Q: What chemical problem does this site on the Actinomycetes diadenosine tetraphosphate hydrolase pose for a binder?

A: It combines aromatic and aliphatic side chains with exposed backbone along a strand and loop. A binder has to cover the greasy surface while supplying hydrogen bonds to polar groups that lose their water. Every outcome here is a prediction drawn from modeled complexes, so neither structures nor binding are measured.

Q: The target sequence is: MTNNCWFCTDDRGTDAPPGGWFLDDGTWRAGAAPPSMAAAGTVILEARRHVVDQGGFDEHEAATFVPVVGGLLAAMRTGLGCERVYQWSTMAAFEHFHVWLLPWRTSSLHEGPAHLVDVVHHPASDAEAAEAAARVAASMGVPA

The starting minibinder, 63 residues long, is: MTEKEFILRLQRVTAEELAAGTFGEKANVLDANGEILKFSKEERMALSKALLEFADKFEKENS

Here is the predicted structure of the unmutated complex.
Amino acid sequence: MTNNCWFCTDDRGTDAPPGGWFLDDGTWRAGAAPPSMAAAGTVILEARRHVVDQGGFDEHEAATFVPVVGGLLAAMRTGLGCERVYQWSTMAAFEHFHVWLLPWRTSSLHEGPAHLVDVVHHPASDAEAAEAAARVAASMGVPA
Amino acid sequence: MTEKEFILRLQRVTAEELAAGTFGEKANVLDANGEILKFSKEERMALSKALLEFADKFEKENS
């Protein structure tokens, strides 16, 4: 494992993501993606421990992962009004487990891989990202 | 590393995997049903190009 792991640092040399951490329970941490990279409302969920993927989860991580993802998806649907959420997990650049949660709405131009291209082409402004993050944060823990 | 370095590394390495056709070996993208989203060669090359174009623009604007 490298000492250049972005996900291992608590402060990352900066404050919390725009809108703050939606979740930080010692096992999982989730917050808005950097706005320059993705559409407003995009969320990154990450393991706090430096583990490469689901195969390396300990018992607690394995037991809590699905409920945590489910809670984030519910908050995104409620806070952003999205109908679908794409989940993207790749450890090629960083061998530390993380999942991108990419909202999709009926008003979105495309589905599937073409939607991912749209997201890259239309990154959020800082204001849009902070507003979307606040909506998700306000929806965390709200029963379905 | 800085947030800029994080963004550039993530985008460029992901674009390389998409272009090389090794994307499915190290990455999962799930569709709305929770099934692995499959990319045609054309689709993965389009995404690769988009990521590289963004990374170059971002680096230039934030250098």

How do they meet?

A: The binder's first helix lies against target W6, M37 and F94. Its strand makes backbone hydrogen bonds with target Q87 and S89, and the following loop and third helix cover target P113, L116 and V120. Each variant is compared with the template, the best design so far.

Q: What do L37F and F39Y do together in the binder's loop?

A: They are predicted to impair binding. In the template, binder L37 rests against target Y86, G112 and P113, and binder F39 against target P113 and L116. The variant cannot be placed reliably, so its contacts are unknown. Added bulk may crowd this patch, but neither mutation can be blamed alone.

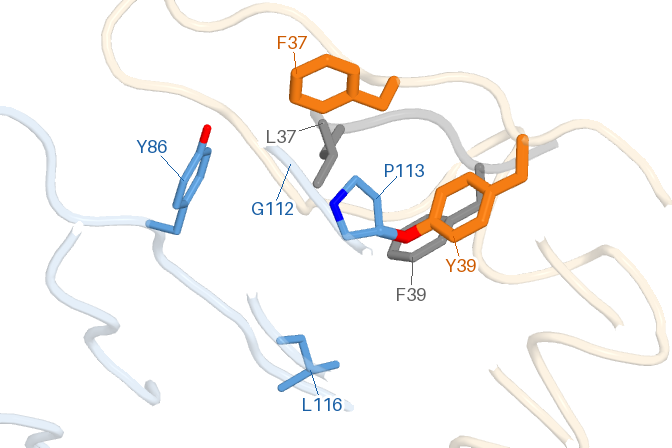
Binder L37F and F39Y beside target Y86, G112, P113 and L116, with old side chains gray, new ones orange and target residues blue. In every panel, a dashed line is a polar contact in that particular model; the text follows the consensus of the predictions, so the two can differ.

Q: And N28L in the strand, with A32W just beyond it?

A: Predicted binding is reduced. Binder N28 pairs its backbone with target S89, and binder A32 touches target R84, but the variant has no dependable binding geometry. Leucine retains the backbone groups needed for pairing, so the cause presumably lies in one or both side chains.

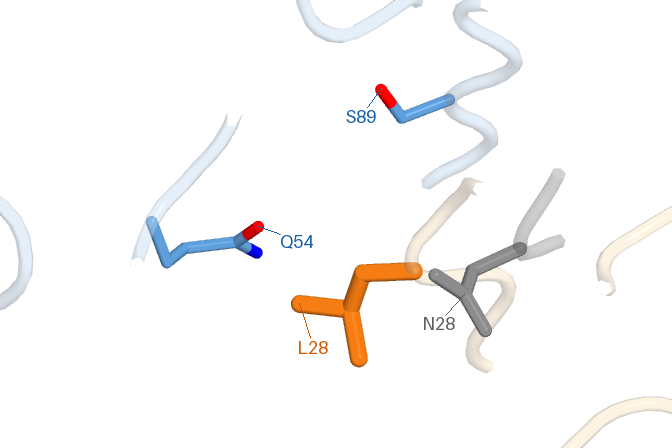
Binder N28L with target Q54 and S89.

Q: What about A27S, at the start of the strand?

A: It is expected to help and becomes part of the template. Alanine sits against target T90, whereas serine only grazes target S89 through A92. Elsewhere, binder F6, K26 and V29 gain contacts with target W100, A92 and Y86, respectively, while binder M1 loses target N4. The benefit may come from a subtly different seating of the binder.

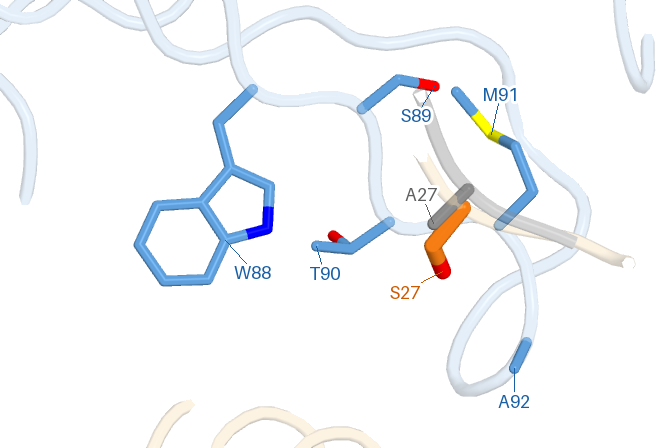
Binder A27S beside the target stretch from W88 to A92.

Q: How does V13E fare in the first helix?

A: It is inferior by the score. Valine covers target A92 and A93. Glutamate keeps the A93 contact and hydrogen-bonds to that residue's backbone, but loses A92. The new bond may not repay the cost of drawing a charged group out of water.

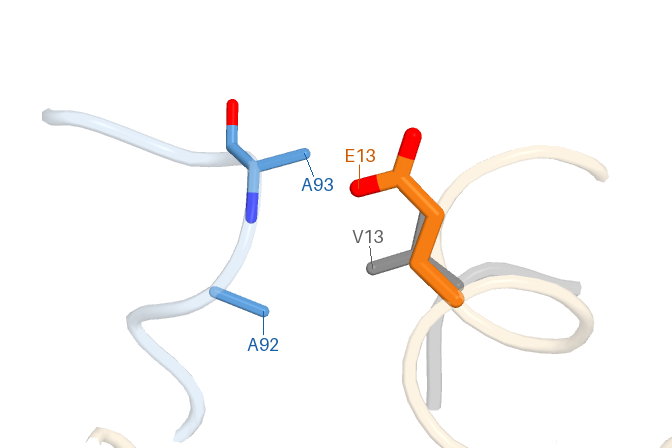
Binder V13E with target A92 and A93.

Q: What happens with A50M in the third helix?

A: This mutation is expected to hurt. The alanine lies against target H121, and with methionine the complex is too uncertain to read. There may be little room for a long side chain where the helix meets the target.

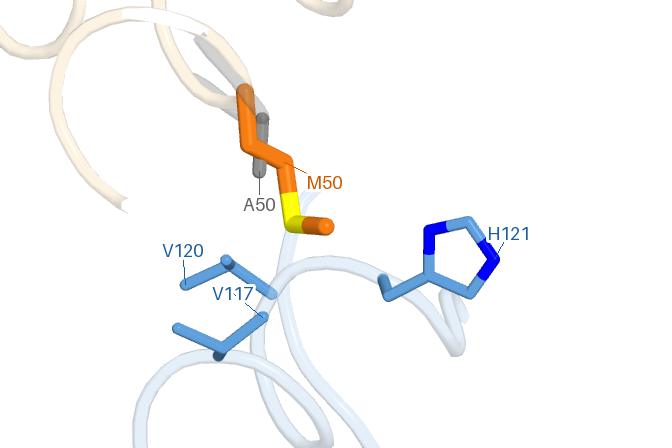
Binder A50M near target V117, V120 and H121.

Q: And E43V, in the same helix?

A: Predicted binding is greatly reduced. Binder E43 contacts target P113, and the variant yields no trustworthy arrangement to compare. Valine is shorter, uncharged and less favorable in helices, so lost reach or a less stable helix could contribute.

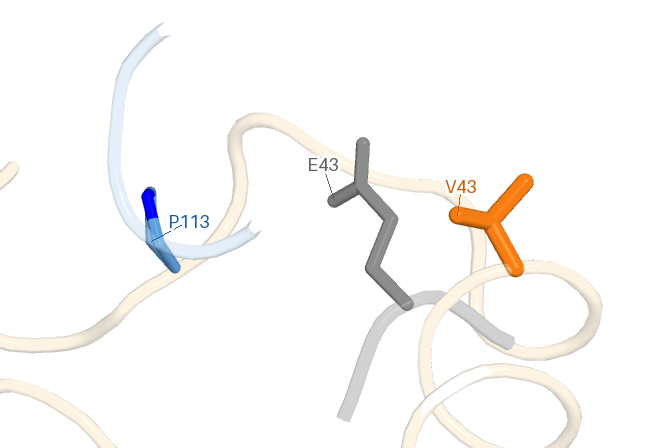
Binder E43V beside target P113.

Q: What of F6V in the first helix, with D31W in the loop after the strand?

A: The pair is predicted to impair binding severely, and its position on the target is unresolved. Binder F6 nestles among target W6, F7, F94 and W100, while binder D31 only skims target V85 and Y86. Valine would probably underfill that aromatic cluster, though the new tryptophan could also be responsible.

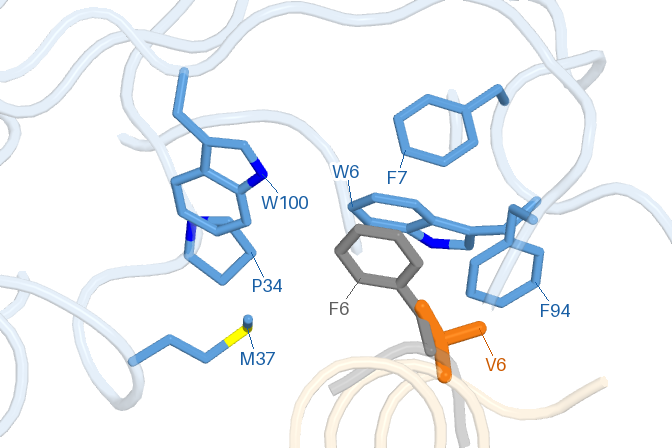
Binder F6V among target W6, F7, F94 and W100.

Q: How does K26R, in the second helix, compare?

A: It is inferior by the score. Arginine keeps lysine's backbone pairing with target M91 and its contact with target A92, and adds a hydrogen bond to the M91 backbone. However, binder L47 loses target W88. That lost nonpolar contact may outweigh the added bond.

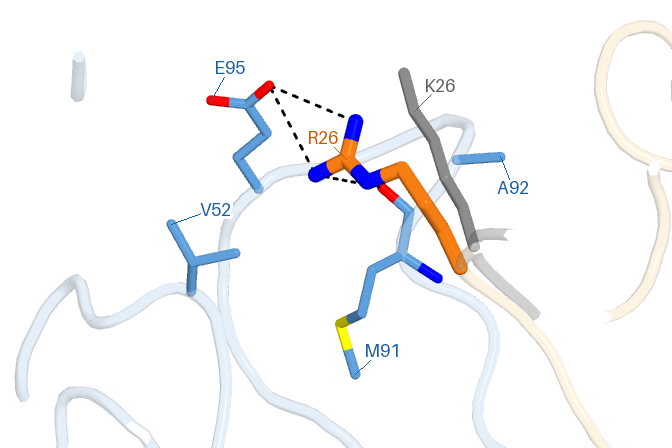
Binder K26R with target V52, M91, A92 and E95.

Q: What about L10T in the first helix, with F58L in the third?

A: Together they are predicted to improve binding, and both are carried forward. Binder L10 touches target M37, F94 and W100, whereas threonine keeps only M37. Binder position 58 loses its steady contact with target S36.

Meanwhile, binder F6 gains target P34 and M37, and binder S27 hydrogen-bonds to target T90, although binder L30 and F54 lose packing against target Q87 and M37, respectively. A smaller residue at position 10 may let its neighbors settle better, but neither mutation is seen alone.

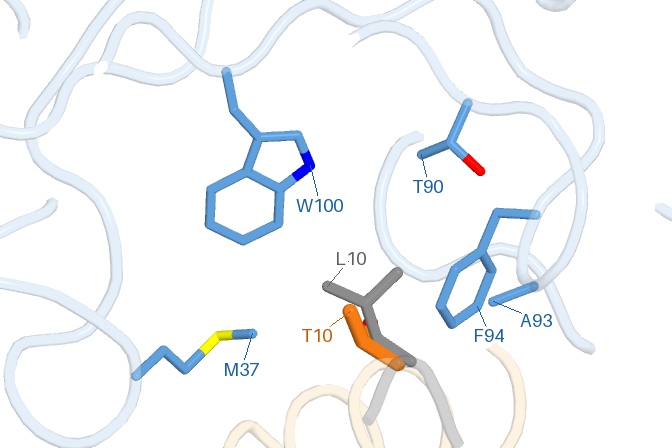
Binder L10T near target M37, T90, F94 and W100.

Q: What does V13L do on this template?

A: It is expected to hurt considerably. Leucine touches target A92 and A93 just as valine does, and the only loss is distant, between binder A50 and target V120. The contacts do not explain so large an effect, though a longer side chain might shift the binder.

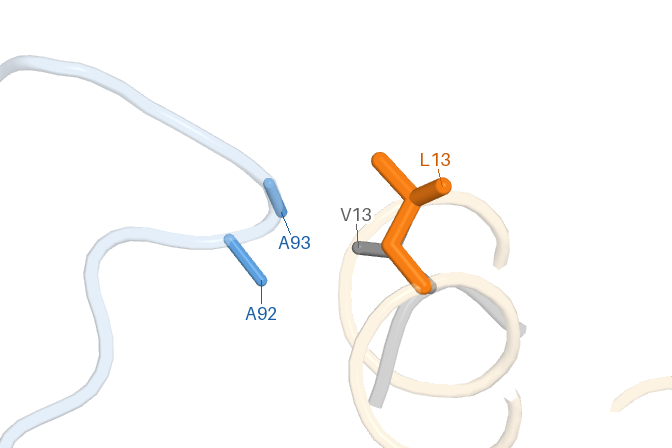
Binder V13L against target A92 and A93.

Q: And F6I combined with L37A?

A: Predicted binding is sharply reduced. In the template, binder F6 reaches target W6, F7, P34, M37, F94 and W100, and binder L37 covers target Y86, G112 and P113. No reliable complex emerges for the variant. Both mutations remove nonpolar bulk, plausibly loosening separate patches, but their shares are unknown.

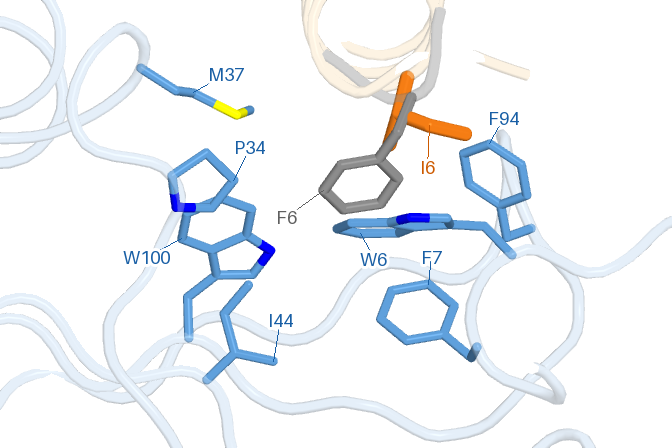
Binder F6I among target W6, F7, P34, M37, F94 and W100.

Q: How does V13E behave now that the template has changed?

A: It is far inferior by the score. Glutamate keeps valine's contacts with target A92 and A93, this time without a hydrogen bond, and binder F6 loses target P34. Taken with the leucine result, this suggests that the position suits a side chain that is both compact and nonpolar.

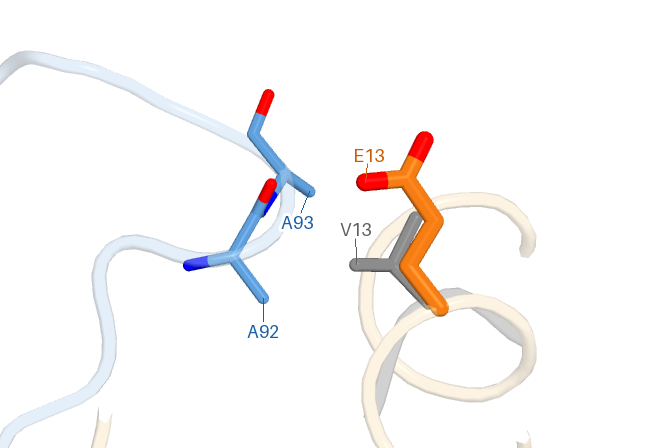
Binder V13E beside target A92 and A93.

Q: What comes of K26W together with L47Y in the third helix?

A: They are predicted to impair binding greatly. Binder K26 lies along target M91 and A92, and binder L47 fits among target W88, L116 and V117. The variant's placement is uncertain. Tyrosine may be too large or too polar for leucine's spot, but this pair alone cannot show that.

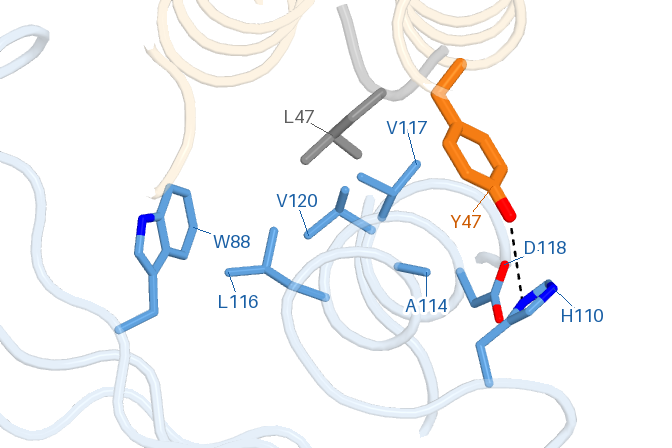
Binder L47Y near target W88, L116, V117 and V120.

Q: And K26W by itself?

A: Predicted binding is reduced, though less than with the pair, which suggests L47Y adds harm of its own. Tryptophan preserves the backbone bond to target M91 and the contacts with M91 and A92, and also reaches target E95. Losing a positive charge near that glutamate might matter, but arginine is also disfavored, so charge cannot be the whole explanation.

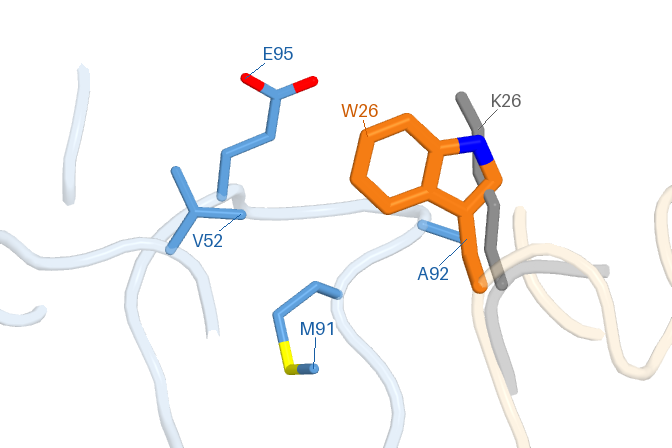
Binder K26W with target V52, M91, A92 and E95.

Q: What does F54A do in the third helix?

A: It is expected to help, and the template takes it on. Phenylalanine touches target P123, while alanine merely brushes target V120. No new packing accounts for the gain. The ring, already out of contact with target M37, may be more awkward to accommodate than it is useful.

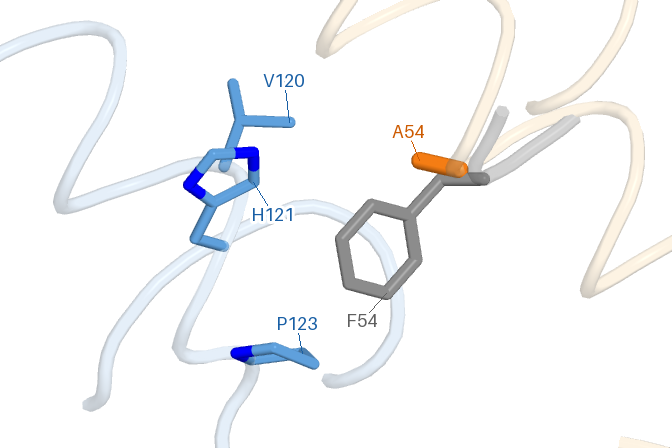
Binder F54A near target V120, H121 and P123.

Q: How about I7T in the first helix?

A: Predicted binding is essentially unchanged, so isoleucine stays. It contacts target P34 and M37, and threonine keeps only M37. Binder E3 gains target W6, binder Q11 gains target M37, and binder F6 trades target M37 for I44. These shifts may roughly cancel.

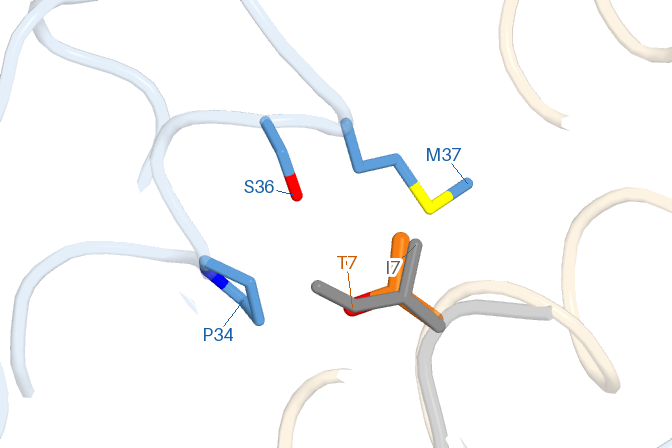
Binder I7T beside target P34, S36 and M37.

Q: And A32L in the loop?

A: It is about level by the score and is not kept. Alanine touches only target R84. Leucine adds target Y86 and W104, and its backbone hydrogen-bonds to R84, while binder T14 loses target W88. A larger local contact surface need not mean better predicted binding.

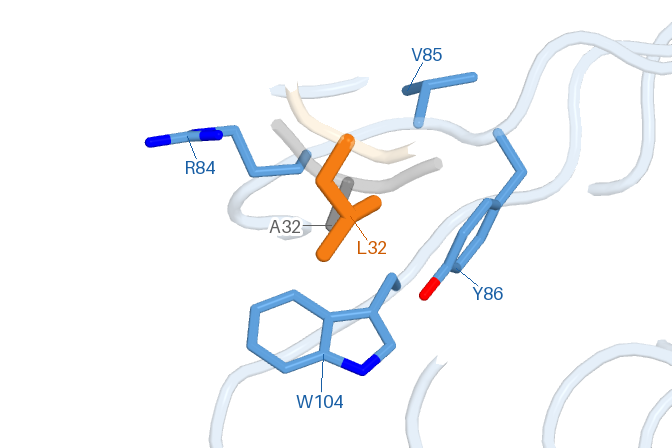
Binder A32L with target R84, V85, Y86 and W104.

Q: What is the effect of K38E, farther along that loop?

A: It is superior by the score and joins the template. Lysine and glutamate both make only glancing contact with target P113, so the contacts offer no explanation. Reversing the charge could alter longer-range electrostatics or the loop's preferred shape.

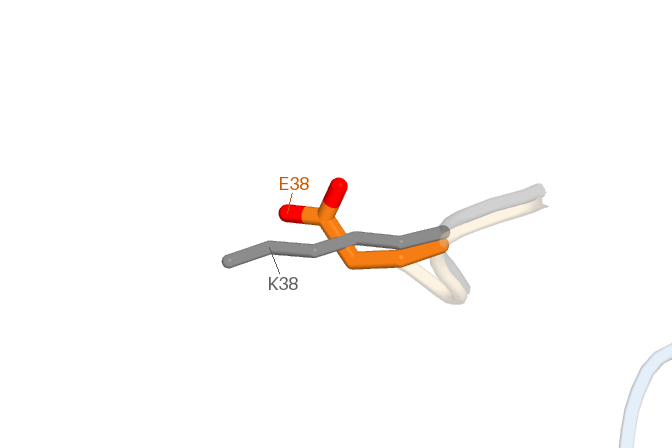
The old and new binder side chains for K38E.

Q: What about T14Q in the first helix, with L58F in the third?

A: Predicted binding is improved, and both are kept. Glutamine lies against target W88, as threonine does. Restoring phenylalanine at binder position 58 turns a marginal contact with target S36 into steady packing, and binder Q11 gains target M37. Either mutation could carry the benefit.

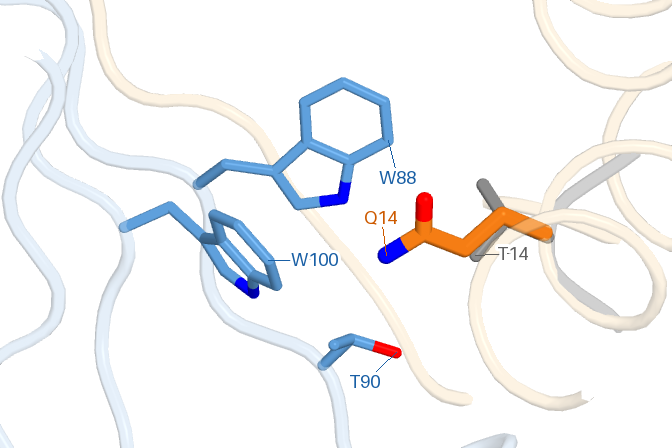
Binder T14Q near target W88, T90 and W100.

Q: Which design ranks highest overall?

A: The one carrying L10T, T14Q, A27S, K38E and F54A, with F58 as in the start. It is predicted to bind far better than the starting design, and its interface is modeled with confidence.

Its sequence is: MTEKEFILRTQRVQAEELAAGTFGEKSNVLDANGEILEFSKEERMALSKALLEAADKFEKENS

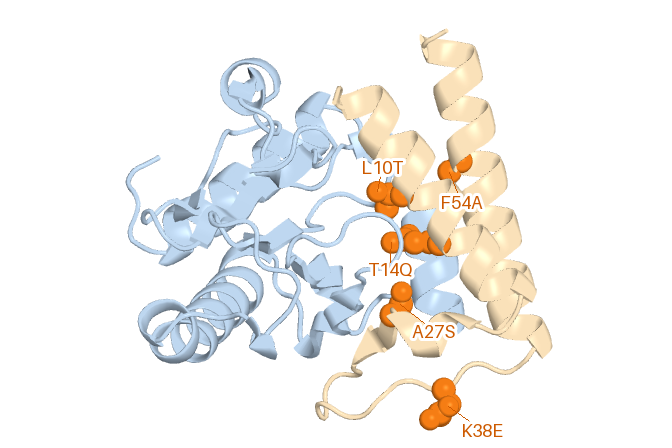
The whole final complex, with the target pale blue, the binder pale orange and side chains that differ from the start as orange spheres.

Q: What does this target want from a binder?

A: The predictions favor backbone pairing flanked by closely fitted nonpolar side chains. Binder K26, N28 and L30 pair with target M91, S89 and Q87, and a small hydroxyl at binder position 27 can bond to target T90. On one side, the favored designs keep aromatic F6 in the cluster around target W6 and F94, and compact V13 against target A92 and A93. On the other, binder L37, F39 and L47 cover the patch around target P113 and L116. The evidence for binder positions 6, 37, 39 and 47 comes only from paired mutations.

Elsewhere on the binder, the predictions prefer alanine at 50 and 54, lysine at 26 and glutamate at 38 and 43, with T10 and Q14 supported only in combinations. Positions 7 and 32 tolerate threonine and leucine, respectively. The predictions argue against charge or extra length at 13, added bulk at 26 or 50, valine at 43 and, less certainly, smaller side chains at 6 and 37 or tyrosine at 47.